Mutating a nanobody against a BrnT family toxin

The target is a bacterial BrnT family toxin: MPLTFEWDANKARTNLAKHGIGFEEASTVFGDNLSLTILDPLHSEMEDRFVTIGTSHRGKLLVVVHTERGENMRIISARPARRREQKSYEEKTSEIQ

The starting nanobody, numbered sequentially rather than by an antibody scheme: EVQLVESGGGLVQPGGSLRLSCAASGFNSRRYRMSWVRQAPGKGLEWIGEIVGTRLPKYNPSLKSLVTISRDNSKNTLYLQMNSLRAEDTATYYCTAGPLGTWGSRLYFEYWGQGTTVTVSS

Predicted starting complex, target first:
Amino acid sequence: MPLTFEWDANKARTNLAKHGIGFEEASTVFGDNLSLTILDPLHSEMEDRFVTIGTSHRGKLLVVVHTERGENMRIISARPARRREQKSYEEKTSEIQ
Amino acid sequence: EVQLVESGGGLVQPGGSLRLSCAASGFNSRRYRMSWVRQAPGKGLEWIGEIVGTRLPKYNPSLKSLVTISRDNSKNTLYLQMNSLRAEDTATYYCTAGPLGTWGSRLYFEYWGQGTTVTVSS
């Protein structure tokens, strides 16, 4: 089954204004086989929130906060990766190879 | 007291299918990346794939069409479905778990099961 996504429309609009990243593009990060996922350190006690770093279909390295909602992947926020996150992505992906 | 116990290995004919299970205990496996790794006789370890949550499997590109990884949250169990098996798939298959830590974590394969042996032979 392909992944299905959901999100709050208002949050998607504010995220695009703030970070320049639409949630449609953010969802394409989950097609990156080299993406890396960790628990969100800020919000994991009452629901499992995850942070995924990966490359979008437009070639941008993004950091996407998400959770599972039934059969859907709920996107909570998305932004471009910072330099430290990019370095971590490059190091982890080279170790896999 | 983390335990990972694989099961489902055995003898299978070429072209057959097999599903391996990994029962996890002693930790909240939802907060862990879980993986399958195999080792053929006389060879090194080969990463098969991993899963985070129930929706985010990732696979070794060379095995992607042959395997499916899934996870049953209610049973704390990881699965590996293998199809169209070949003699070269003969190996010991290991279940592993590593915490979902920071981006720089080196504990990717912190816990290992004892392995289950799959033999593909006519």
């Amino acid at each position: 089954m392909p992944l299905t996504f959901e999100w709050d429309a208002n949050k998607a609009r504010t995220n695009l204004a703030k970070h320049g990243i639409g949630f449609e593009e953010a969802s394409t990060v989950f097609g990156d086989n080299l993406s890396l996922t960790i628990l969100d350190p800020l919000h994991s006690e009452m629901e499992d929130r995850f942070v995924t770093i990966g490359t979008s279909h437009r070639g941008k390295l993004l950091v996407v906060v998400h959770t599972e909602r039934g059969e859907n992947m709920r996107i909570i926020s998305a932004r471009p990766a910072r330099r430290r996150e990019q370095k971590s992505y490059e190091e982890k992906t080279s170790e896999i190879q | 007291e983390v335990q990972l116990v694989e099961s489902g290995g055995g003898l299978v004919q070429p072209g057959g299918s097999l599903r391996l299970s990994c029962a996890a205990s002693g930790f909240n496996s939802r907060r862990y990346r879980m993986s399958w790794v195999r080792q053929a006789p006389g060879k090194g370890l080969e990463w098969i794939g991993e899963i985070v949550g129930t929706r985010l499997p990732k696979y070794n590109p060379s095995l992607k069409s042959l395997v499916t990884i899934s996870r049953d949250n209610s049973k704390n169990t990881l699965y590996l479905q293998m199809n169209s098996l070949r003699a070269e798939d003969t190996a010991t298959y290991y279940c592993t778990a590593g915490p979902l830590g920071t981006w720089g974590s080196r504990l990717y394969f912190e816990y290992w099961g004892q392995g289950t042996t799959v033999t593909v032979s006519s």

All structures and binding effects here are predicted by computation, not measured in a laboratory.

Q: With Trp103→Phe + Ser105→Gly in the nanobody's CDR3, is binding to the target tightened or loosened?

A: Loosened, the prediction says. In the parent, meaning the best design so far, Trp103 lies against the toxin's Leu36, Ile38, Val51, Thr52, Ile53 and Ser88, and the backbone of Ser105 hydrogen-bonds to toxin Lys92. The mutant cannot be placed reliably, so its contacts are unknown, and neither mutation is kept.

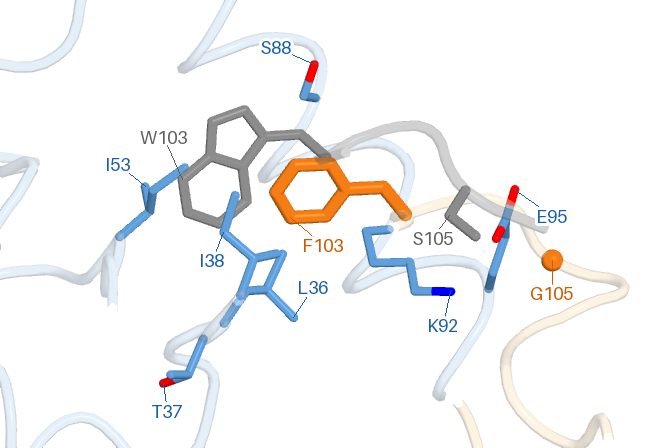
Trp103→Phe + Ser105→Gly near toxin Leu36, Ile38, Ile53 and Lys92, with old side chains gray, new ones orange and target residues blue. Only one of the repeated predictions is pictured each time, with dashes for its possible hydrogen bonds; the text counts only contacts that most of the models share.

Q: I'm tempted to drop Gly53→Asp + Ser105→Thr from the panel. Would that mean missing a better binder?

A: No, drop it; predicted binding declines. Gly53 in CDR2 only grazes toxin Glu68, and the mutant has no dependable bound structure. An aspartate there might repel the glutamate, but this trial cannot separate that from the mutation at 105.

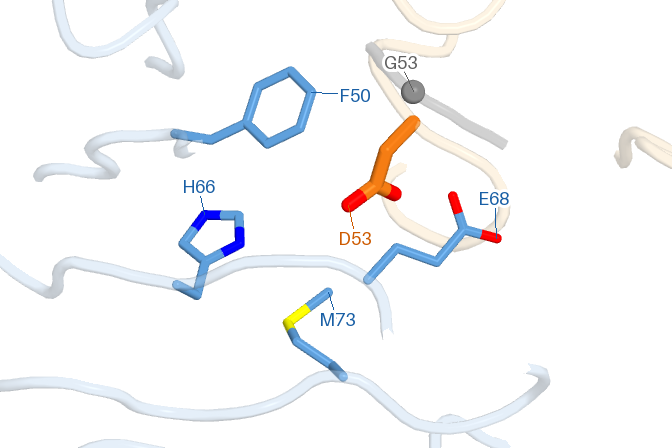
Gly53→Asp with toxin Phe50, His66, Glu68 and Met73.

Q: Is Gly101→Asp + Gly104→Arg positive, negative or null for affinity?

A: Strongly positive in the prediction, and this becomes the parent. The two CDR3 residues do little directly: Asp101 loses the glycine's faint contact with toxin Ile38, and Arg104 brushes toxin Leu36 as well as the Lys92 that glycine already grazed. Nearby, however, Trp103 gains packing against toxin Thr37, and Arg106 gains a hydrogen bond to the backbone of toxin Leu34, while nanobody Arg33 loses its bond to the Thr37 backbone. Replacing two flexible glycines may settle the loop into a useful shape.

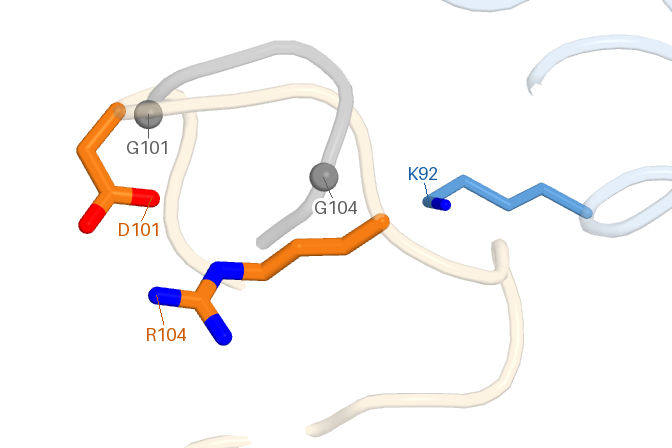
Gly101→Asp + Gly104→Arg with toxin Lys92, the old binder laid onto the new pose.

Q: Does Thr102→Ser + Arg104→Ala tighten or loosen binding?

A: It loosens it, as modelled, and the parent stays. Either residue at 102 just skims toxin Ile38. Ala104 still grazes toxin Lys92 but no longer reaches Leu36, and Trp103 comes away from toxin Thr37, which suggests a small shift in the loop.

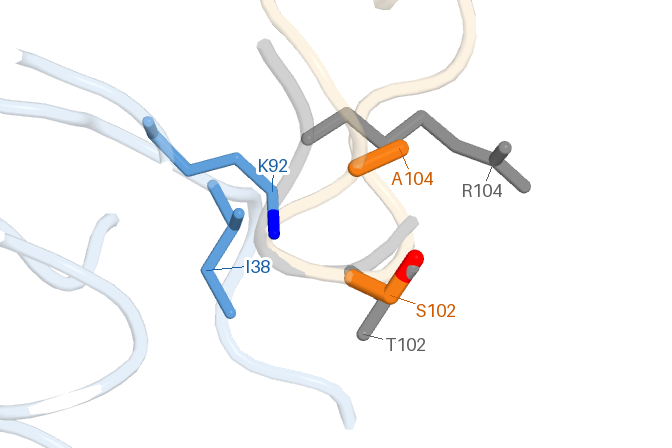
Thr102→Ser + Arg104→Ala with toxin Ile38 and Lys92.

Q: Would dropping Arg104→Ser mean missing a better binder?

A: No, it can go; computed binding weakens. Like alanine, serine gives up the light touch on toxin Leu36, and Trp103 again leaves toxin Thr37, although its backbone gains a hydrogen bond to toxin Lys92. This lone mutation shows that Arg104 matters despite its slight contacts, perhaps by positioning its neighbours.

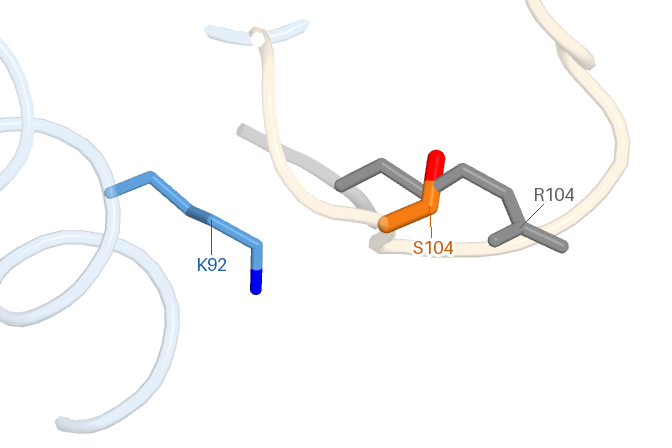
Arg104→Ser beside toxin Lys92.

Q: How does Val52→Leu + Ser105→Thr rate for affinity: positive, negative or null?

A: Strongly negative, by prediction, so the parent stands. There, Val52 in CDR2 rests on toxin Thr37 and Phe50, and Ser105 hydrogen-bonds to toxin Glu95. No trustworthy pose emerges for the mutant. Leucine may be too long for the valine's space, but Ser105→Thr has now appeared in two poorer designs and could also be responsible.

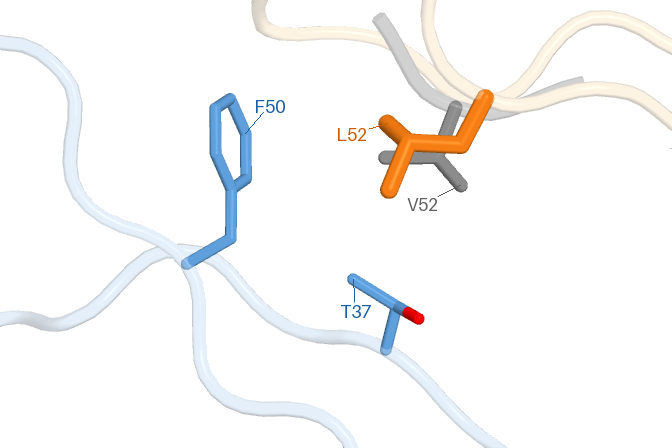
Val52→Leu with toxin Thr37 and Phe50.

Q: With Arg30→Lys + Lys58→Leu, is binding tightened or loosened?

A: Seemingly neither; predicted binding is about the same, and the parent is retained. In CDR1, Lys30 forms a salt bridge with toxin Glu68 where arginine paired with toxin Asp48. In CDR2, Leu58 keeps the lysine's packing against toxin Asn33 but not Ser35. Both mutations may be tolerated, or their effects may cancel.

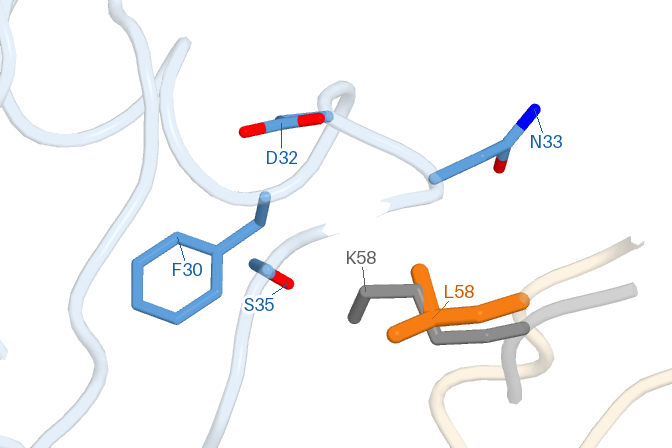
Lys58→Leu with toxin Phe30, Asp32, Asn33 and Ser35.

Q: If I drop Arg55→Gly + Arg104→Gly + Glu110→Asp, do I miss a better binder?

A: No, drop it; binding is expected to fall. Arg55 in CDR2 lies along toxin Leu3, Glu68 and Glu71 and hydrogen-bonds to both glutamates, whereas glycine merely brushes toxin Leu3 and Met73. Its neighbour Leu56 trades toxin Phe30 and Met73 for Leu3. Gly104 loses toxin Leu36, and Trp103 again loses toxin Thr37, while position 110 has no lasting contact either way. Since removing Arg104 is costly in other trials, the share due to Arg55 is unclear.

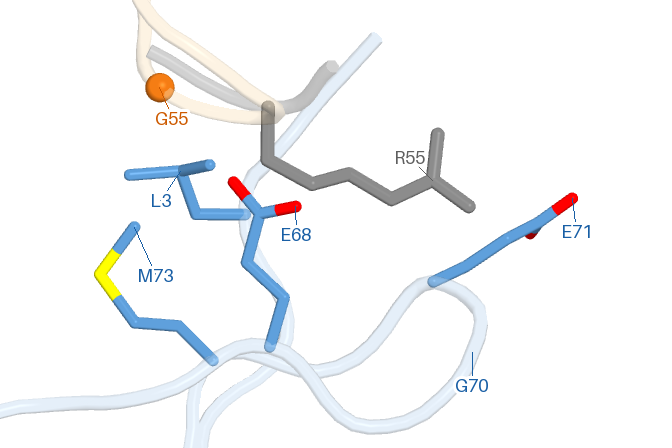
Arg55→Gly with toxin Leu3, Glu68, Glu71 and Met73.

Q: Is Arg31→His + Arg106→Thr positive, negative or null for affinity?

A: Heavily negative, as computed, and it is not carried forward. His31 in CDR1 still sits against toxin Leu39, but the salt bridge to toxin Asp48 becomes a hydrogen bond. Arg106 hydrogen-bonds to the toxin backbone at Leu34 and Ser35 and lies against Leu34 and Ile96; the short threonine holds none of this. Nanobody Arg33 regains its bond to toxin Thr37, apparently too little to compensate.

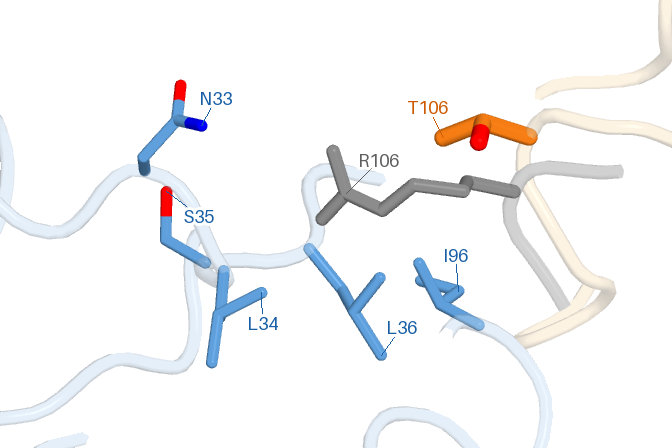
Arg106→Thr with toxin Asn33, Leu34, Ser35, Leu36 and Ile96.

Q: Does Tyr59→Phe + Arg106→Thr tighten or loosen the hold on the target?

A: It loosens it greatly in the prediction, leaving the parent in place. The backbone hydrogen bond from Tyr59 to toxin Asn33 fades to a light touch with phenylalanine. Thr106 meets toxin Lys92 this time but again lacks the arginine's bonds, and Trp103 loses toxin Thr37. Two large setbacks sharing Arg106→Thr point to that mutation, though neither isolates it.

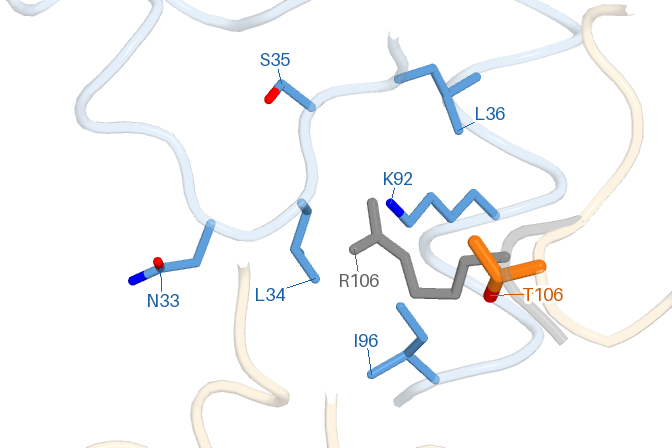
Arg106→Thr with toxin Leu34, Ser35, Lys92 and Ile96.

Q: I'm tempted to drop Thr54→Leu + Gly98→Ala + Leu107→Asn. Would that mean missing a better binder?

A: Yes, keep it; it is predicted to bind better and becomes the parent. Leu54 in CDR2 retains the backbone hydrogen bond to toxin Glu68 and replaces the threonine's side-chain bond with packing. In CDR3, Asn107 hydrogen-bonds to toxin Glu95, which leucine only skimmed, and an amide plausibly suits that carboxylate better. Position 98 makes no stable contact before or after. Arg106 moves its bonding from the toxin backbone at Leu34 and Ser35 to Asn33, and nanobody Trp47 leaves toxin Ile96. No single mutation can claim the gain.

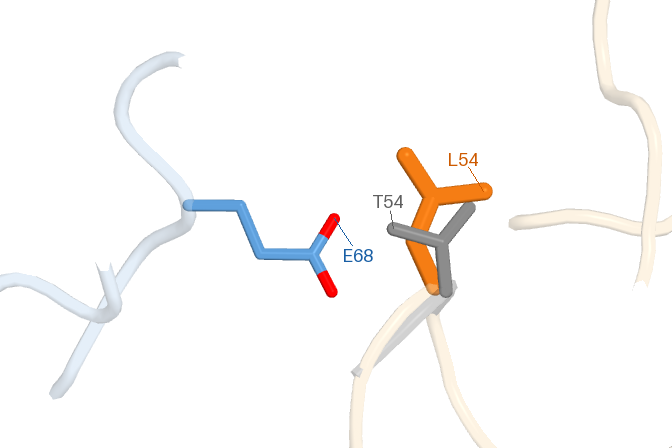
Thr54→Leu beside toxin Glu68.

Q: How does Arg31→Lys + Lys58→Gln + Asn107→Arg rate: positive, negative or null?

A: Sharply negative for modelled affinity, so the parent stays. Lys31 preserves the contact with toxin Leu39 and the salt bridge to Asp48. Gln58 exchanges the lysine's packing and its hydrogen bonds to toxin Ser35 for bonds to the toxin backbone at Asp32 and Asn33. Arg107 leans on toxin Glu95 without the asparagine's hydrogen bond. Arg55 also swings from toxin Glu68 and Glu71 to Phe30 and Ser35, and Arg30 loses toxin Asp48, so the cost may lie in a wider rearrangement.

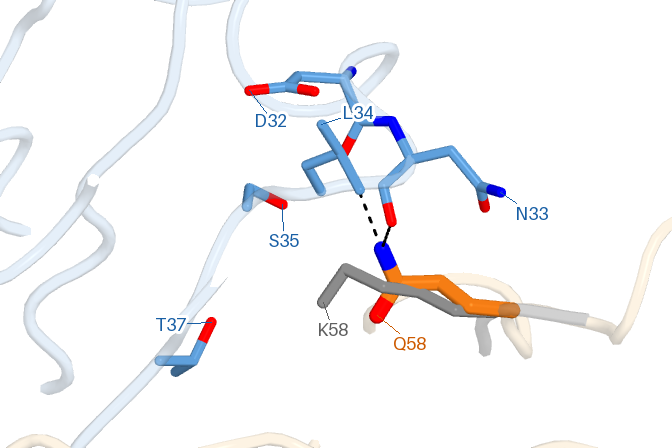
Lys58→Gln with toxin Asp32, Asn33, Leu34, Ser35 and Thr37.

Q: With Pro57→Thr, is binding tightened or loosened?

A: Tightened, by the look of the prediction, and this is the new parent. Neither residue at this CDR2 position holds a contact with the toxin, and the only other difference is that Arg55 loses its backbone hydrogen bond to toxin Glu68. The contacts do not explain the gain. Removing the proline's rigid ring may let the loop relax.

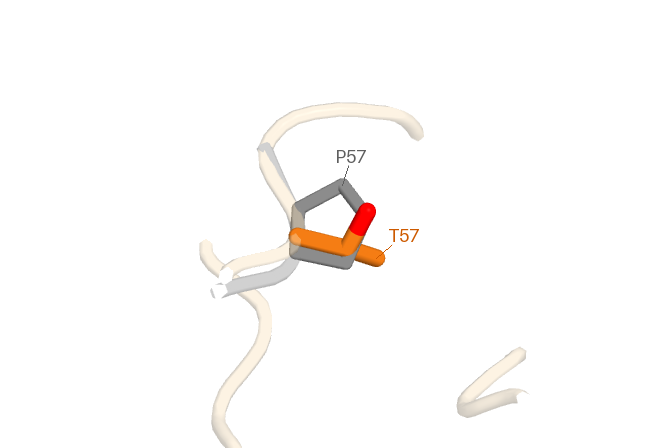
Pro57→Thr, with no toxin residue close enough to be drawn.

Q: Would leaving out Val52→Arg + Leu54→His mean missing a better binder?

A: No, leave it out; computed binding declines. Arg52 stays against toxin Thr37 and adds a hydrogen bond to it, but loses toxin Phe50. His54 keeps the backbone bond to toxin Glu68 without the leucine's packing. Lys58 gains a bond to the backbone of toxin Asn33, yet the new polar contacts seem not to repay the lost packing.

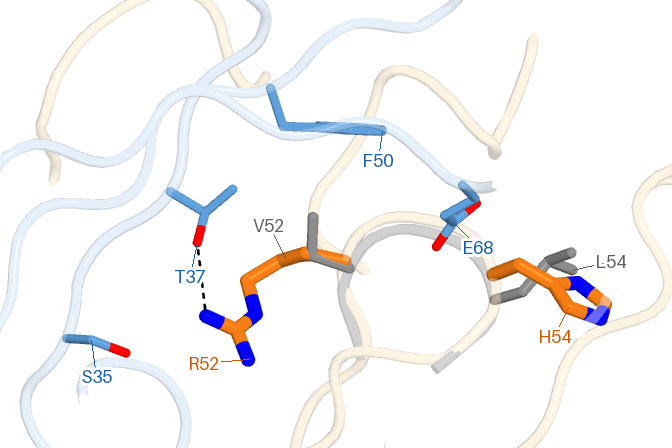
Val52→Arg + Leu54→His with toxin Ser35, Thr37, Phe50 and Glu68.

Q: Is Thr102→Ala + Asn107→Ser positive, negative or null for affinity?

A: Negative, the prediction suggests, and neither mutation is kept. In parent and mutant alike, position 102 only grazes toxin Ile38 and position 107 only grazes toxin Glu95. Farther off, Arg30 switches its salt bridge from toxin Asp48 to Glu68, Leu54 loses its packing on that glutamate, and Leu100 gains toxin Phe50. These scattered shifts offer no clear cause.

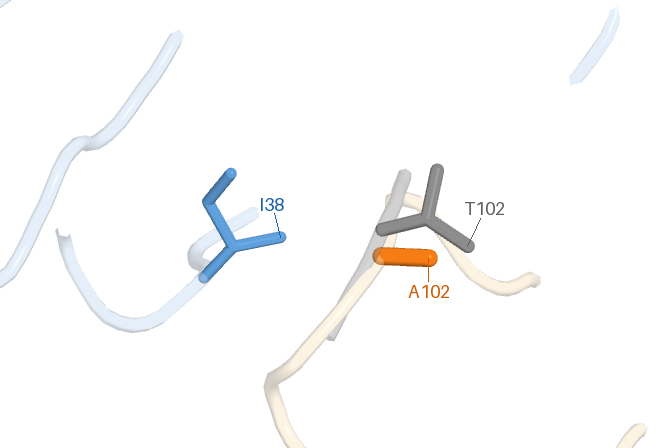
Thr102→Ala beside toxin Ile38.

Q: Does Arg106→Val tighten or loosen binding?

A: It loosens it a great deal, as modelled, so the arginine stays. Valine still meets toxin Ile96, but its side chain cannot hydrogen-bond to the backbone of toxin Asn33. Arg30 again moves from toxin Asp48 to Glu68, and nanobody Arg33 bonds to the backbone of toxin Thr37. Together with the threonine trials, this single mutation suggests that position 106 needs a long hydrogen-bond donor able to reach the toxin's main chain.

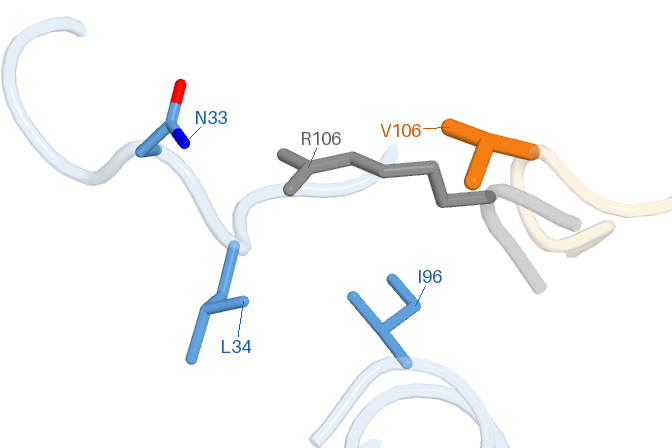
Arg106→Val with toxin Asn33, Leu34 and Ile96.

Q: If I drop Trp103→Ile from the panel, do I miss a better binder?

A: No, it is expected to bind about the same, and the parent is retained. Tryptophan covers toxin Leu36, Thr37, Ile38, Val51 and Ile53, a largely hydrophobic strand surface, whereas isoleucine meets only toxin Leu36 and Lys92. The contacts do not explain why so much packing can go at so little cost. A large footprint need not make a residue irreplaceable.

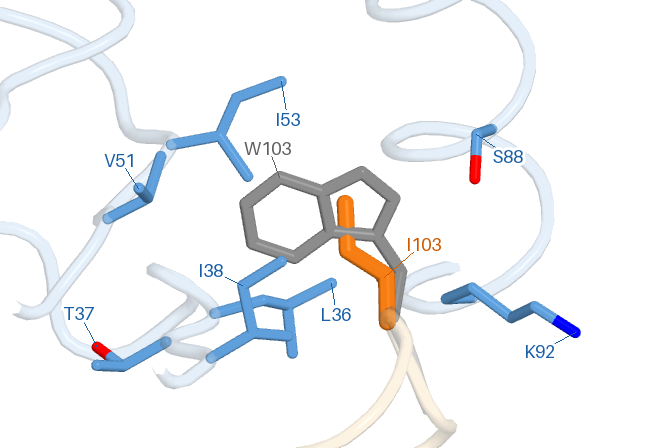
Trp103→Ile with toxin Leu36, Thr37, Ile38, Val51, Ile53 and Lys92.

Q: How does Leu100→Asp + Ser105→Tyr rate for affinity: positive, negative or null?

A: Strongly negative, by prediction, and the parent stands. Leu100 in CDR3 nestles against toxin Ile38 and Leu39 and pairs backbone to backbone with Leu39. Aspartate keeps that pairing and the Ile38 contact, but swaps the packing on Leu39 for another hydrogen bond. Tyr105 lies against toxin Glu91 and Lys92, where serine only brushed Lys92. Elsewhere, Arg31 gains toxin His43, Leu56 gains toxin Thr37, and Arg106 shifts from toxin Asn33 to Ser35. Placing a charge against hydrophobic residues is a plausible cost, though the bulky tyrosine may contribute.

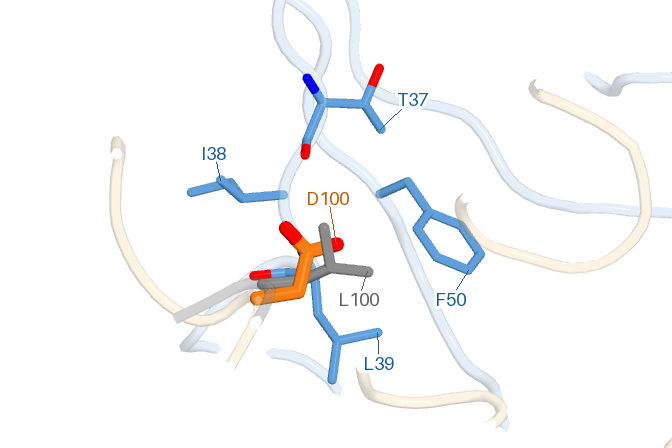
Leu100→Asp with toxin Thr37, Ile38, Leu39 and Phe50.

Q: Which design comes out best overall?

A: The one carrying Thr54→Leu + Pro57→Thr + Gly98→Ala + Gly101→Asp + Gly104→Arg + Leu107→Asn. It is predicted to bind far better than the starting nanobody, and its interface is modelled with confidence.

Its sequence: EVQLVESGGGLVQPGGSLRLSCAASGFNSRRYRMSWVRQAPGKGLEWIGEIVGLRLTKYNPSLKSLVTISRDNSKNTLYLQMNSLRAEDTATYYCTAAPLDTWRSRNYFEYWGQGTTVTVSS

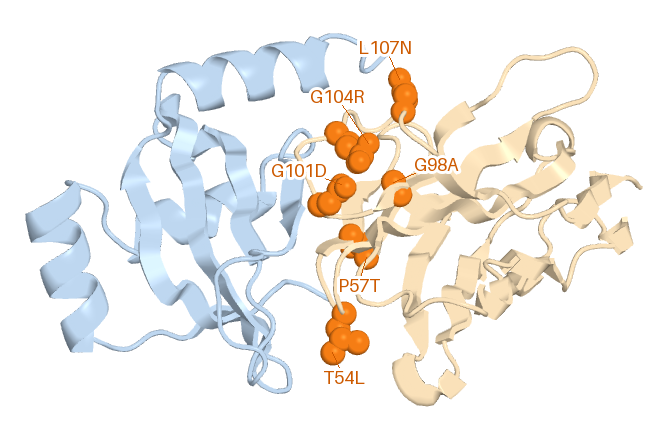
The whole final complex, with the toxin pale blue, the nanobody pale orange and the side chains that differ from the start as orange spheres.

Q: What does this target want from a binder?

A: The predictions favor hydrophobic side chains across the toxin's strands: Val52 on toxin Thr37 and Phe50, Leu56 on toxin Met73 and the helical Phe30, Leu100 on toxin Ile38 and Leu39, and Trp103 on the toxin patch around Leu36 and Ile53. Isoleucine does about as well at 103. Backbone hydrogen bonds join Leu54 to toxin Glu68 and Leu100 to toxin Leu39.

Around this core they favor long, basic side chains. The clearest cases are Arg106, which reaches the toxin backbone at Asn33, and Arg104, which seems to act indirectly. Arg30 and Arg31 pair with toxin Asp48, Arg55 lies on toxin Leu3 and Glu71, and Lys58 bonds to toxin Ser35, though none of these is tested alone. Threonine is preferred to proline at 57 despite making no lasting contact.

The predictions argue most directly against shortening Arg106 or Arg104. With less certainty, because the mutations come in combination, they also discourage larger residues at 52, an acid at 53 or 100, and replacing Ser105.